# Designing a nanobody against Sphingobium RidA

The target is the enamine deaminase RidA from Sphingobium sp. SCG-1. The site combines a helical surface, bearing both acidic and nonpolar side chains, with neighbouring loops.

Target sequence: MVVHGERLAAAGLTLPLSQAVEANGFVFVSGQLGFLEGRLVDGGIREQTQVAIDNIQAALCEHNLSLRDVVRVGIWLKSPHDFPVFNEVYAKHFGPRFPARATVVSDLMLEDAVVEIDAIAARPQ

Starting nanobody: QVQLVESGGALVQPGGSLRLSCAASGFIFNIYLLRWYRQAPGKEREWVAGMYALSGYASYEDSVKGRFTISRDDARNTVYLQMNSLKPEDTAVYYCNVKGSNEYWGQGTQVTVSS

Here is the predicted structure of the unmutated complex.
């Protein structure tokens, strides 16, 4: 089992998680927030979605995979009002053959976060 | 093999501008992050600016925000740092960094801001 990840620096805590775990030809990417260099990026749903997707790509690159290998995503949105803008940004990176997806409204563990995205990728062959 | 070569460092007066370049030779696989760091004498290396390769989203350390701009030219395989309104505290060796399947560092280029 191959584990890749960067530790979160928020509040001086190391969270008990890996950024990604590979098992049996699948890579499971932990939920990503719009974090860059240990802090939440400025802006709302558009900016945070873009950076969360960038972080999924970064985790997949560590496993020599890309967004096109993603077969499943989970999405947590703070507000249903953000759904259209979320989808606009999301579609640029995951189309035209979209992975399976679940999207729900939920509070998030970080107060100013408006989106969290996880992913499962399948290694070809 | 793969080398990153910075250029553009110089001695400049406060308030001046410089453009740093970082040219990559060879192929770097699965690039996802482009960054600039700096190291002043007697201090630890610190992050200055970064850009995601996928989106082009850029972010900056607070003290340089609004003064420095990271950019890239894919045709020339080059990353830039435009530095405006330079201050003496910007004096440092500047390093480019590229992260993908591996992490690569340049040799650094000296920027000196003094009156």
């Amino acid at each position: 089992m191959v584990v890749h990840g960067e530790r979160l620096a928020a509040a001086g805590l190391t969270l008990p998680l890996s950024q990604a775990v590979e098992a049996n030809g699948f890579v499971f990417v932990s939920g990503q927030l719009g974090f860059l260099e240990g802090r939440l990026v400025d802006g709302g749903i558009r900016e945070q979605t873009q950076v969360a997707i960038d972080n999924i790509q970064a985790a997949l690159c560590e496993h020599n995979l890309s967004l096109r290998d993603v077969v499943r995503v989970g999405i947590w949105l703070k507000s249903p009002h953000d759904f259209p803008v979320f989808n606009e940004v999301y579609a640029k990176h995951f189309g035209p053959r979209f992975p399976a997806r679940a999207t729900v409204v939920s509070d998030l563990m970080l107060e100013d976060a408006v989106v969290e995205i996880d992913a499962i990728a399948a290694r070809p062959q | 093999q793969v080398q990153l070569v910075e250029s553009g460092g110089a001695l400049v007066q406060p308030g001046g501008s410089l453009r740093l370049s970082c040219a990559a030779s060879g192929f770097i696989f699965n690039i996802y992050l482009l960054r600039w760091y700096r190291q002043a004498p007697g201090k630890e290396r610190e992050w200055v600016a970064g850009m995601y390769a996928l989106s082009g989203y850029a972010s900056y350390e607070d003290s340089v925000k609004g003064r420095f701009t990271i950019s890239r030219d894919d045709a020339r395989n080059t990353v830039y740092l435009q530095m405006n309104s330079l201050k003496p505290e910007d004096t440092a060796v500047y390093y480019c960094n590229v992260k993908g399947s591996n992490e690569y560092w340049g040799q650094g280029t000296q920027v000196t801001v003094s009156s």

Nothing here is measured: structures and binding effects alike are computed predictions. Numbering runs sequentially along each chain, without an antibody scheme. Each round alters the baseline, the best nanobody so far.

## Round 1: Y52->F

In CDR2, Y52 rests against target L36 and D54 and hydrogen-bonds to N55. Is predicted binding increased, decreased or unchanged by Y52->F?

Increased, and F52 joins the baseline. The ring loses the hydrogen bond but keeps those neighbours and adds target V51. This partly nonpolar spot probably suits a ring with no hydroxyl to bury.

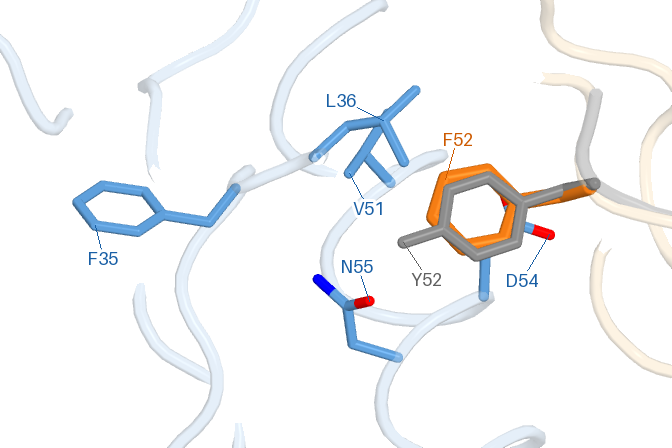
Y52->F beside target L36, V51, D54 and N55, with the old side chain gray, the new one orange and target residues blue. The close-ups each come from a single predicted structure, whose polar contacts are dashed; a bond that most other predictions lack is treated as absent in the text.

## Round 2: N30->T and F52->Y

N30, in CDR1, meets target C61 and hydrogen-bonds to N64, while F52 contacts target L36, V51, D54 and N55. Is modelled binding up, down or flat after N30->T and F52->Y?

Sharply down. T30 keeps target C61 but loses the bond to N64, and Y52 gives up target V51 while regaining its bond to N55. Both losses may contribute.

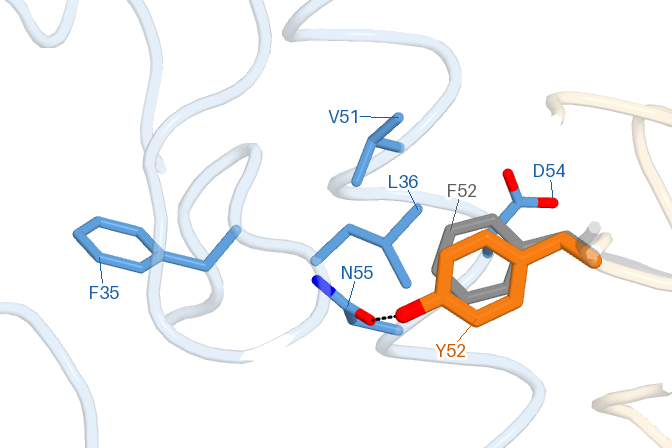
F52->Y with target L36, V51, D54 and N55.

## Round 3: F52->H and S55->H

Next to F52 and its patch around target V51, CDR2's S55 touches target Q50 and hydrogen-bonds to D54. Do F52->H and S55->H raise, lower or preserve predicted binding?

They lower it greatly, and no reliable binding arrangement emerges. Histidine may be too polar at 52 or too bulky at 55; the pair cannot be separated.

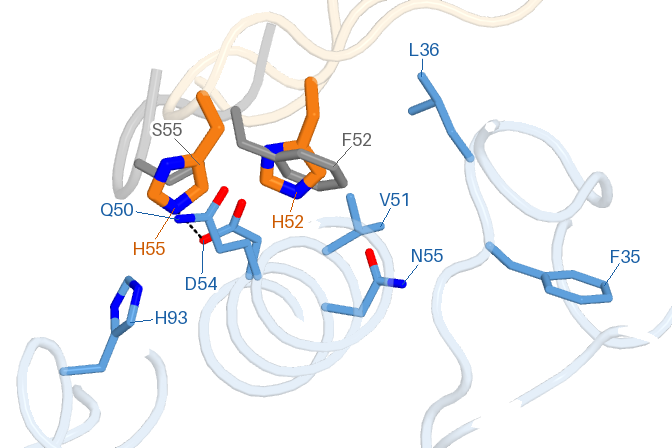
F52->H and S55->H near target L36, Q50, V51 and D54.

## Round 4: Y32->K

Y32, in CDR1, lies against target A58, C61 and E62, hydrogen-bonding to the last. What would you expect Y32->K to do to binding?

Probably weaken it severely. The model cannot place this variant with confidence. Despite the acidic target E62 nearby, a long charged chain may sit poorly over A58 and C61.

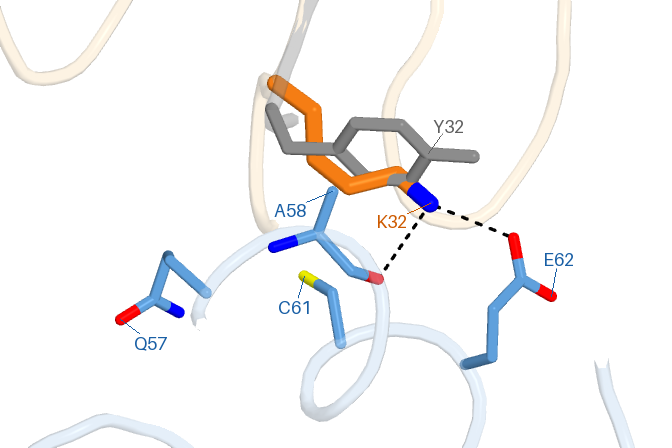
Y32->K near target A58, C61 and E62.

## Round 5: R35->Y

R35, in CDR1, forms a salt bridge with target E37. Does R35->Y leave computed binding increased, decreased or unchanged?

Greatly decreased. Y35 reaches target L36, but the bridge is gone, and nanobody Y57 loses target E47. The new packing apparently cannot replace the charge pair.

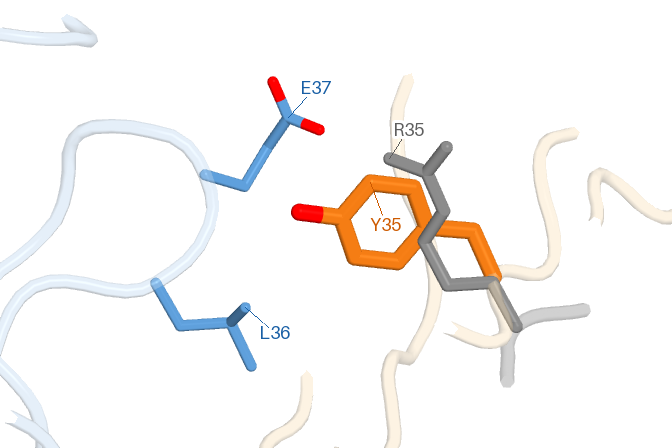
R35->Y beside target L36 and E37.

## Round 6: Y57->L

CDR2's Y57 leans on target V41, E47 and V51. Up, down or flat: where does predicted binding go after Y57->L?

Far down. L57 only grazes target L36 and V51, and the nanobody shifts, breaking the salt bridges from its R35 and K65 to target E37 and D42, respectively. That displacement may cost more than the missing ring.

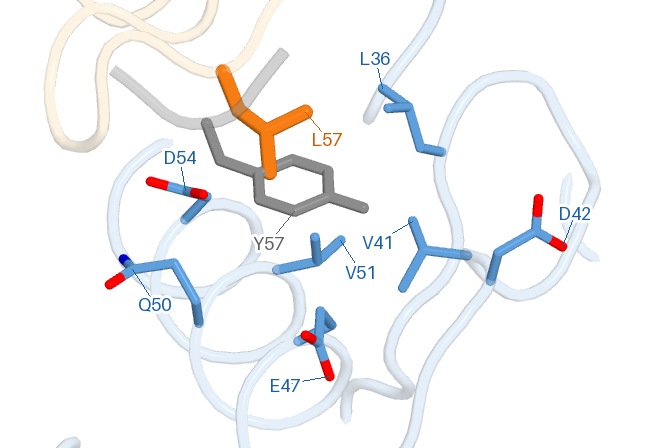
Y57->L among target L36, V41, E47 and V51.

## Round 7: I31->T and Y57->A

I31, in CDR1, just brushes target Q57, while Y57 covers target V41, E47 and V51. Consider I31->T with Y57->A: do they raise, lower or preserve modelled binding?

They roughly preserve it, and the baseline stays. T31 lightly touches target Q57 and C61, and A57 skims target L36, V51 and D54. In CDR3, K99 gains a salt bridge to target E62, and S101 a hydrogen bond to target C61's backbone. These gains may offset the lost packing, so the ring is not indispensable.

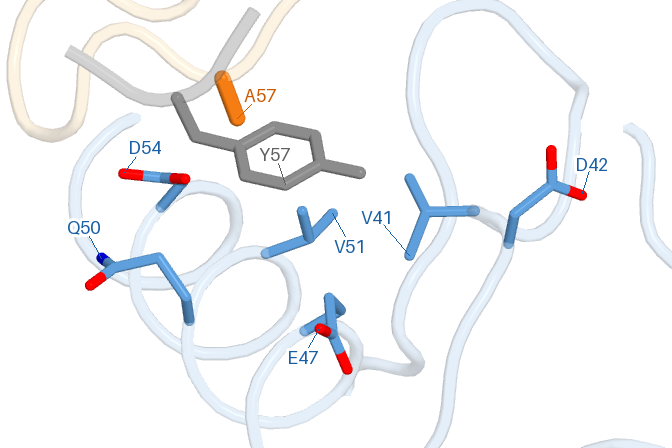
Y57->A near target V41, E47, V51 and D54.

## Round 8: F52->L and S55->T

F52 and S55 both meet target D54, the first by packing and the second by hydrogen bonding. What should F52->L with S55->T do to binding strength?

Probably weaken it greatly, with no dependable complex predicted. Both changes look mild, but leucine lacks the flat ring and threonine adds a branch. Either could spoil a close fit.

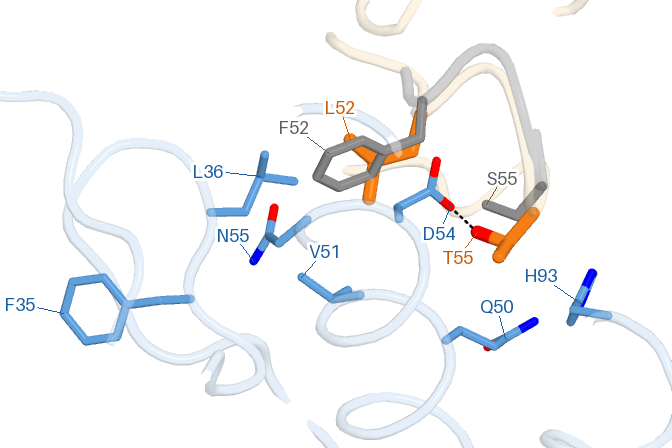
F52->L and S55->T around target L36, Q50, V51 and D54.

## Round 9: R35->K and S55->F

R35 pairs with target E37, and S55 hydrogen-bonds to target D54. Would you class predicted binding after R35->K and S55->F as increased, decreased or unchanged?

Heavily decreased, and the nanobody's placement is uncertain. Lysine keeps the charge with less reach, while phenylalanine trades a hydroxyl for bulk. Either or both may be responsible.

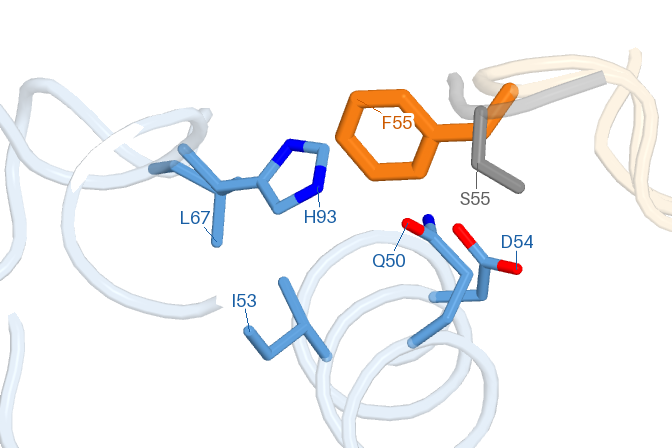
S55->F near target Q50, I53, D54 and H93.

## Round 10: G50->W

G50, in CDR2, makes only faint contact with target L36. Is computed binding up, down or flat after G50->W?

Steeply down. W50 presses against target L36 and E37, but nanobody R35 and K65 lose their salt bridges, and Y57 trades target E47 for L36. The large ring likely crowds the target loop and disturbs the charge pairs.

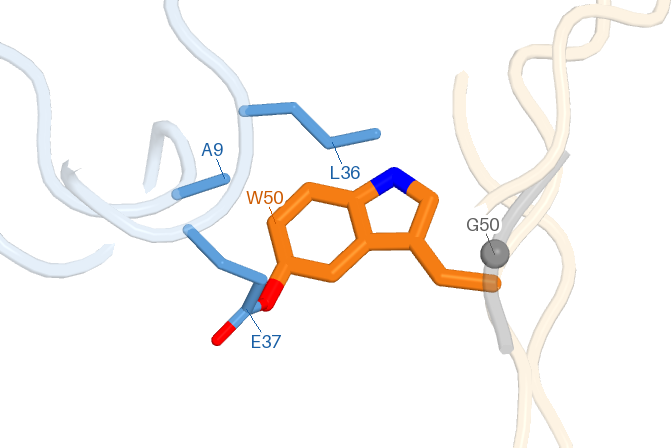
G50->W beside target L36 and E37.

## Round 11: Y32->R and S55->Q

Y32 covers target A58, C61 and E62, and S55 sits by target Q50 and D54. Do Y32->R and S55->Q raise, lower or preserve expected binding?

They lower it drastically, leaving no trustworthy structure. The result echoes lysine at 32 and the other larger residues at 55, but isolates neither change.

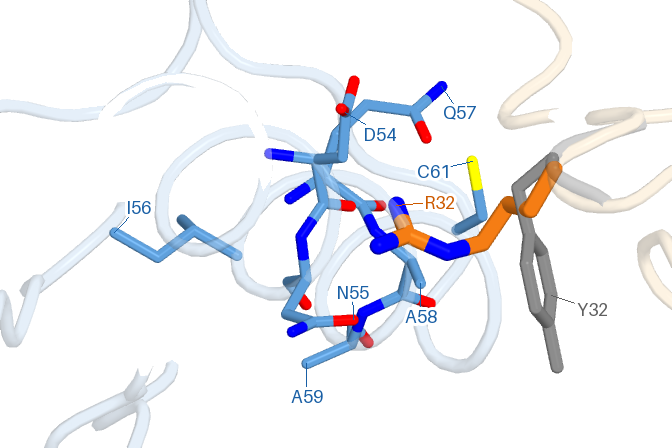
Y32->R, laid onto the earlier design's pose, near target Q57, A58 and C61.

## Round 12: F29->S and Y32->G

F29, in CDR1, has no lasting target contact, whereas Y32 packs against the target helix and hydrogen-bonds to its E62. What might F29->S and Y32->G do to binding, if anything?

Probably strengthen it, and both enter the baseline. S29 still makes no consistent contact, and G32 only skims target A58 and C61. Nanobody L54 gains target I53, and S101 forms a backbone-to-backbone hydrogen bond with target C61, although Y57 loses target E47 and K65 its salt bridge. Less bulk may let the nanobody settle closer to the helix, but the credit cannot be divided.

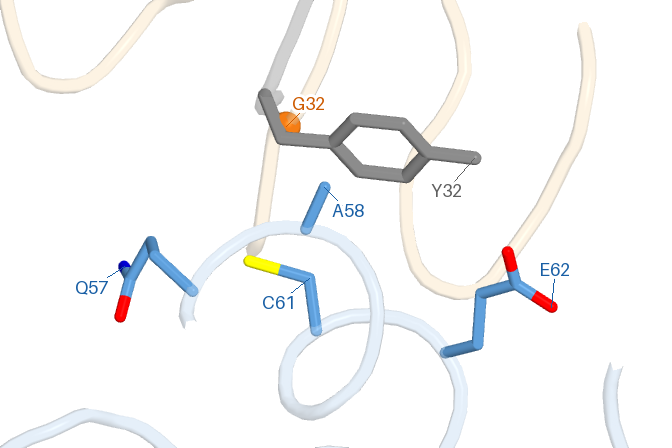
Y32->G beside target A58, C61 and E62.

## Round 13: L54->K

CDR2's L54 nestles among target I53, D54, Q57, L67 and H93. Is modelled binding increased, decreased or unchanged by L54->K?

Greatly decreased. K54 retains only target Q57, and neighbouring S55 loses target Q50 and its backbone hydrogen bond to D54. The pocket around target I53 and L67 probably disfavors a buried charge.

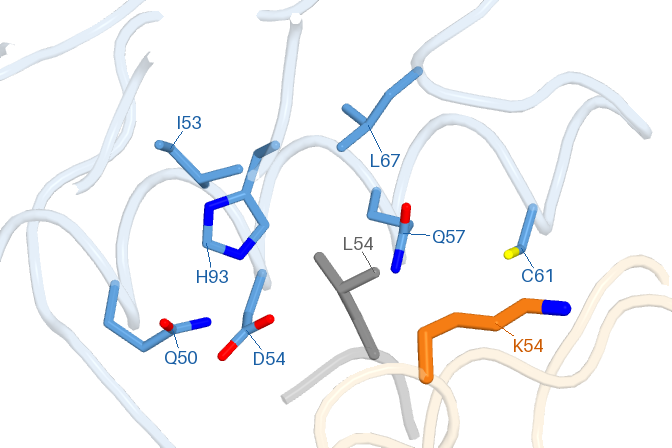
L54->K among target I53, D54, Q57, L67 and H93.

## Round 14: F52->V and K99->D

F52 spans target L36, V51, D54 and N55, while K99 lightly touches target E62. Does predicted binding move up, down or stay flat with F52->V and K99->D?

Far down, with no convincing bound arrangement. Valine may underfill the ring's space, and aspartate may repel target E62, though neither is tested alone.

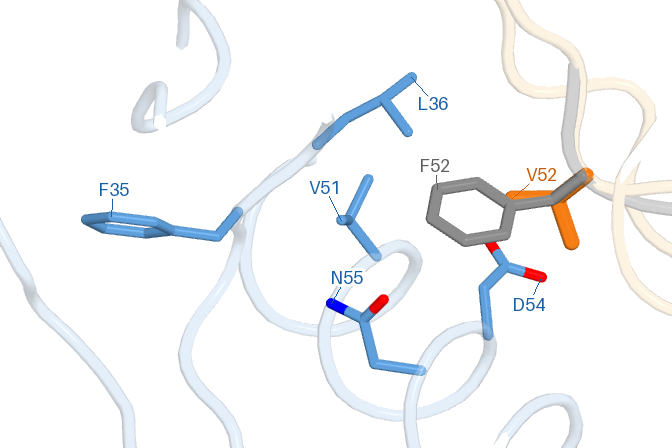
F52->V, laid onto the earlier design's pose, near target L36, V51, D54 and N55.

## Round 15: S59->N

S59, in CDR2, rests against target L36. Does S59->N raise, lower or preserve computed binding?

It raises it, and N59 joins the baseline. N59 only brushes target L36 and R39, but framework W47 now packs against target R39, and K99 against target E62. The benefit may come from a subtle reseating, since N59's own contacts explain little.

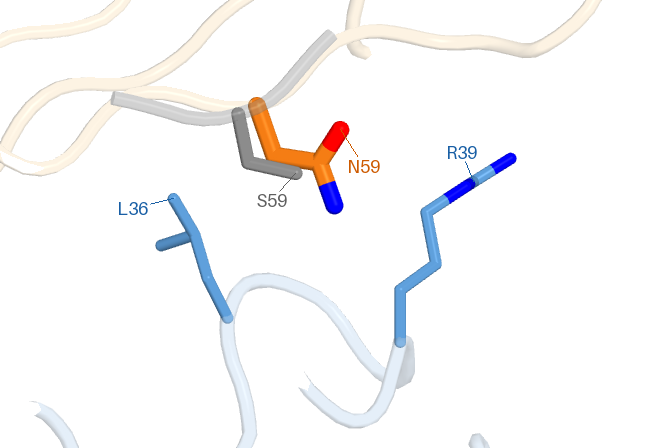
S59->N beside target L36 and R39.

## Round 16: G32->F

G32 sits in light contact with target Q57, A58 and C61. What would you expect G32->F to do to binding?

Probably weaken it greatly. F32 packs against target A58, C61 and E62, and nanobody R35 against target E37. However, L54 loses target I53, and K99 loses its packing and salt bridge with target E62. These losses reverse earlier gains, suggesting that a ring here holds the nanobody off the helix.

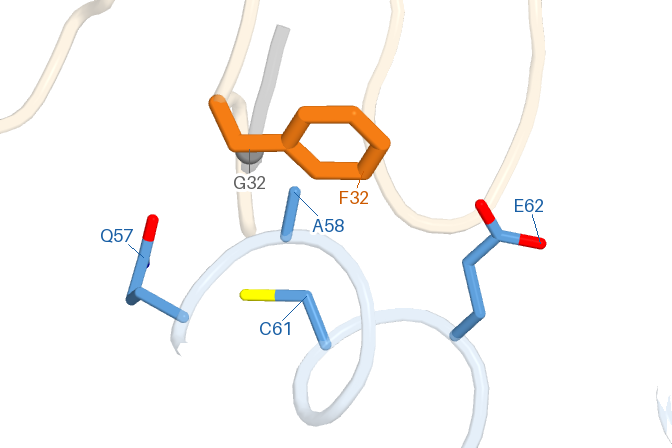
G32->F beside target A58, C61 and E62.

## The resulting design

The best design comes from round 15 and carries F29->S, Y32->G, Y52->F and S59->N. Its interface is confidently modelled, and it is predicted to bind far better than the starting nanobody.

Final nanobody: QVQLVESGGALVQPGGSLRLSCAASGFISNIGLLRWYRQAPGKEREWVAGMFALSGYANYEDSVKGRFTISRDDARNTVYLQMNSLKPEDTAVYYCNVKGSNEYWGQGTQVTVSS

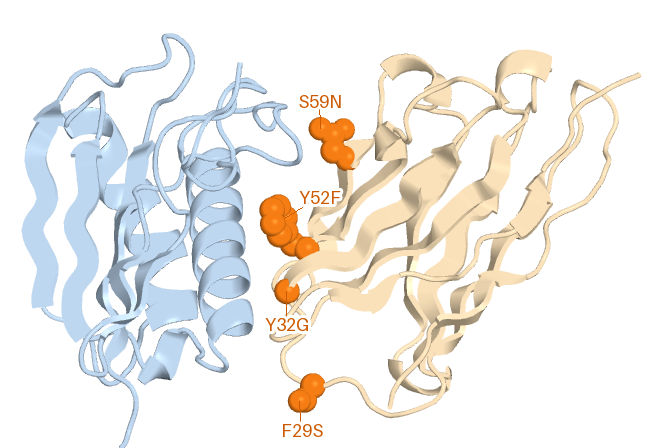
The whole final complex, with the target pale blue, the nanobody pale orange and side chains that differ from the start as orange spheres.

## What does this target want from a binder?

The predictions favor a close-fitting CDR2: phenylalanine at 52 against target L36 and V51, nonpolar leucine at 54 beside target I53 and H93, and small serine at 55 hydrogen-bonding to target D54. Larger residues at 55 all fare poorly, though always alongside another change. Y57 covers target V41 and V51; alanine is tolerated there together with T31, while leucine alone is not.

Around that core, they favor complementary charges, with nanobody R35, D62 and K99 facing target E37, R39 and E62, respectively. Nanobody N30 and S101 supply hydrogen bonds to target N64, and asparagine is preferred to serine at 59.

They disfavor bulk at nanobody positions 32 and 50, where glycine does best, along with positive charge at 32 or 54 and loss of the charge at 35. Extra packing at one position is a poor trade when it costs salt bridges elsewhere.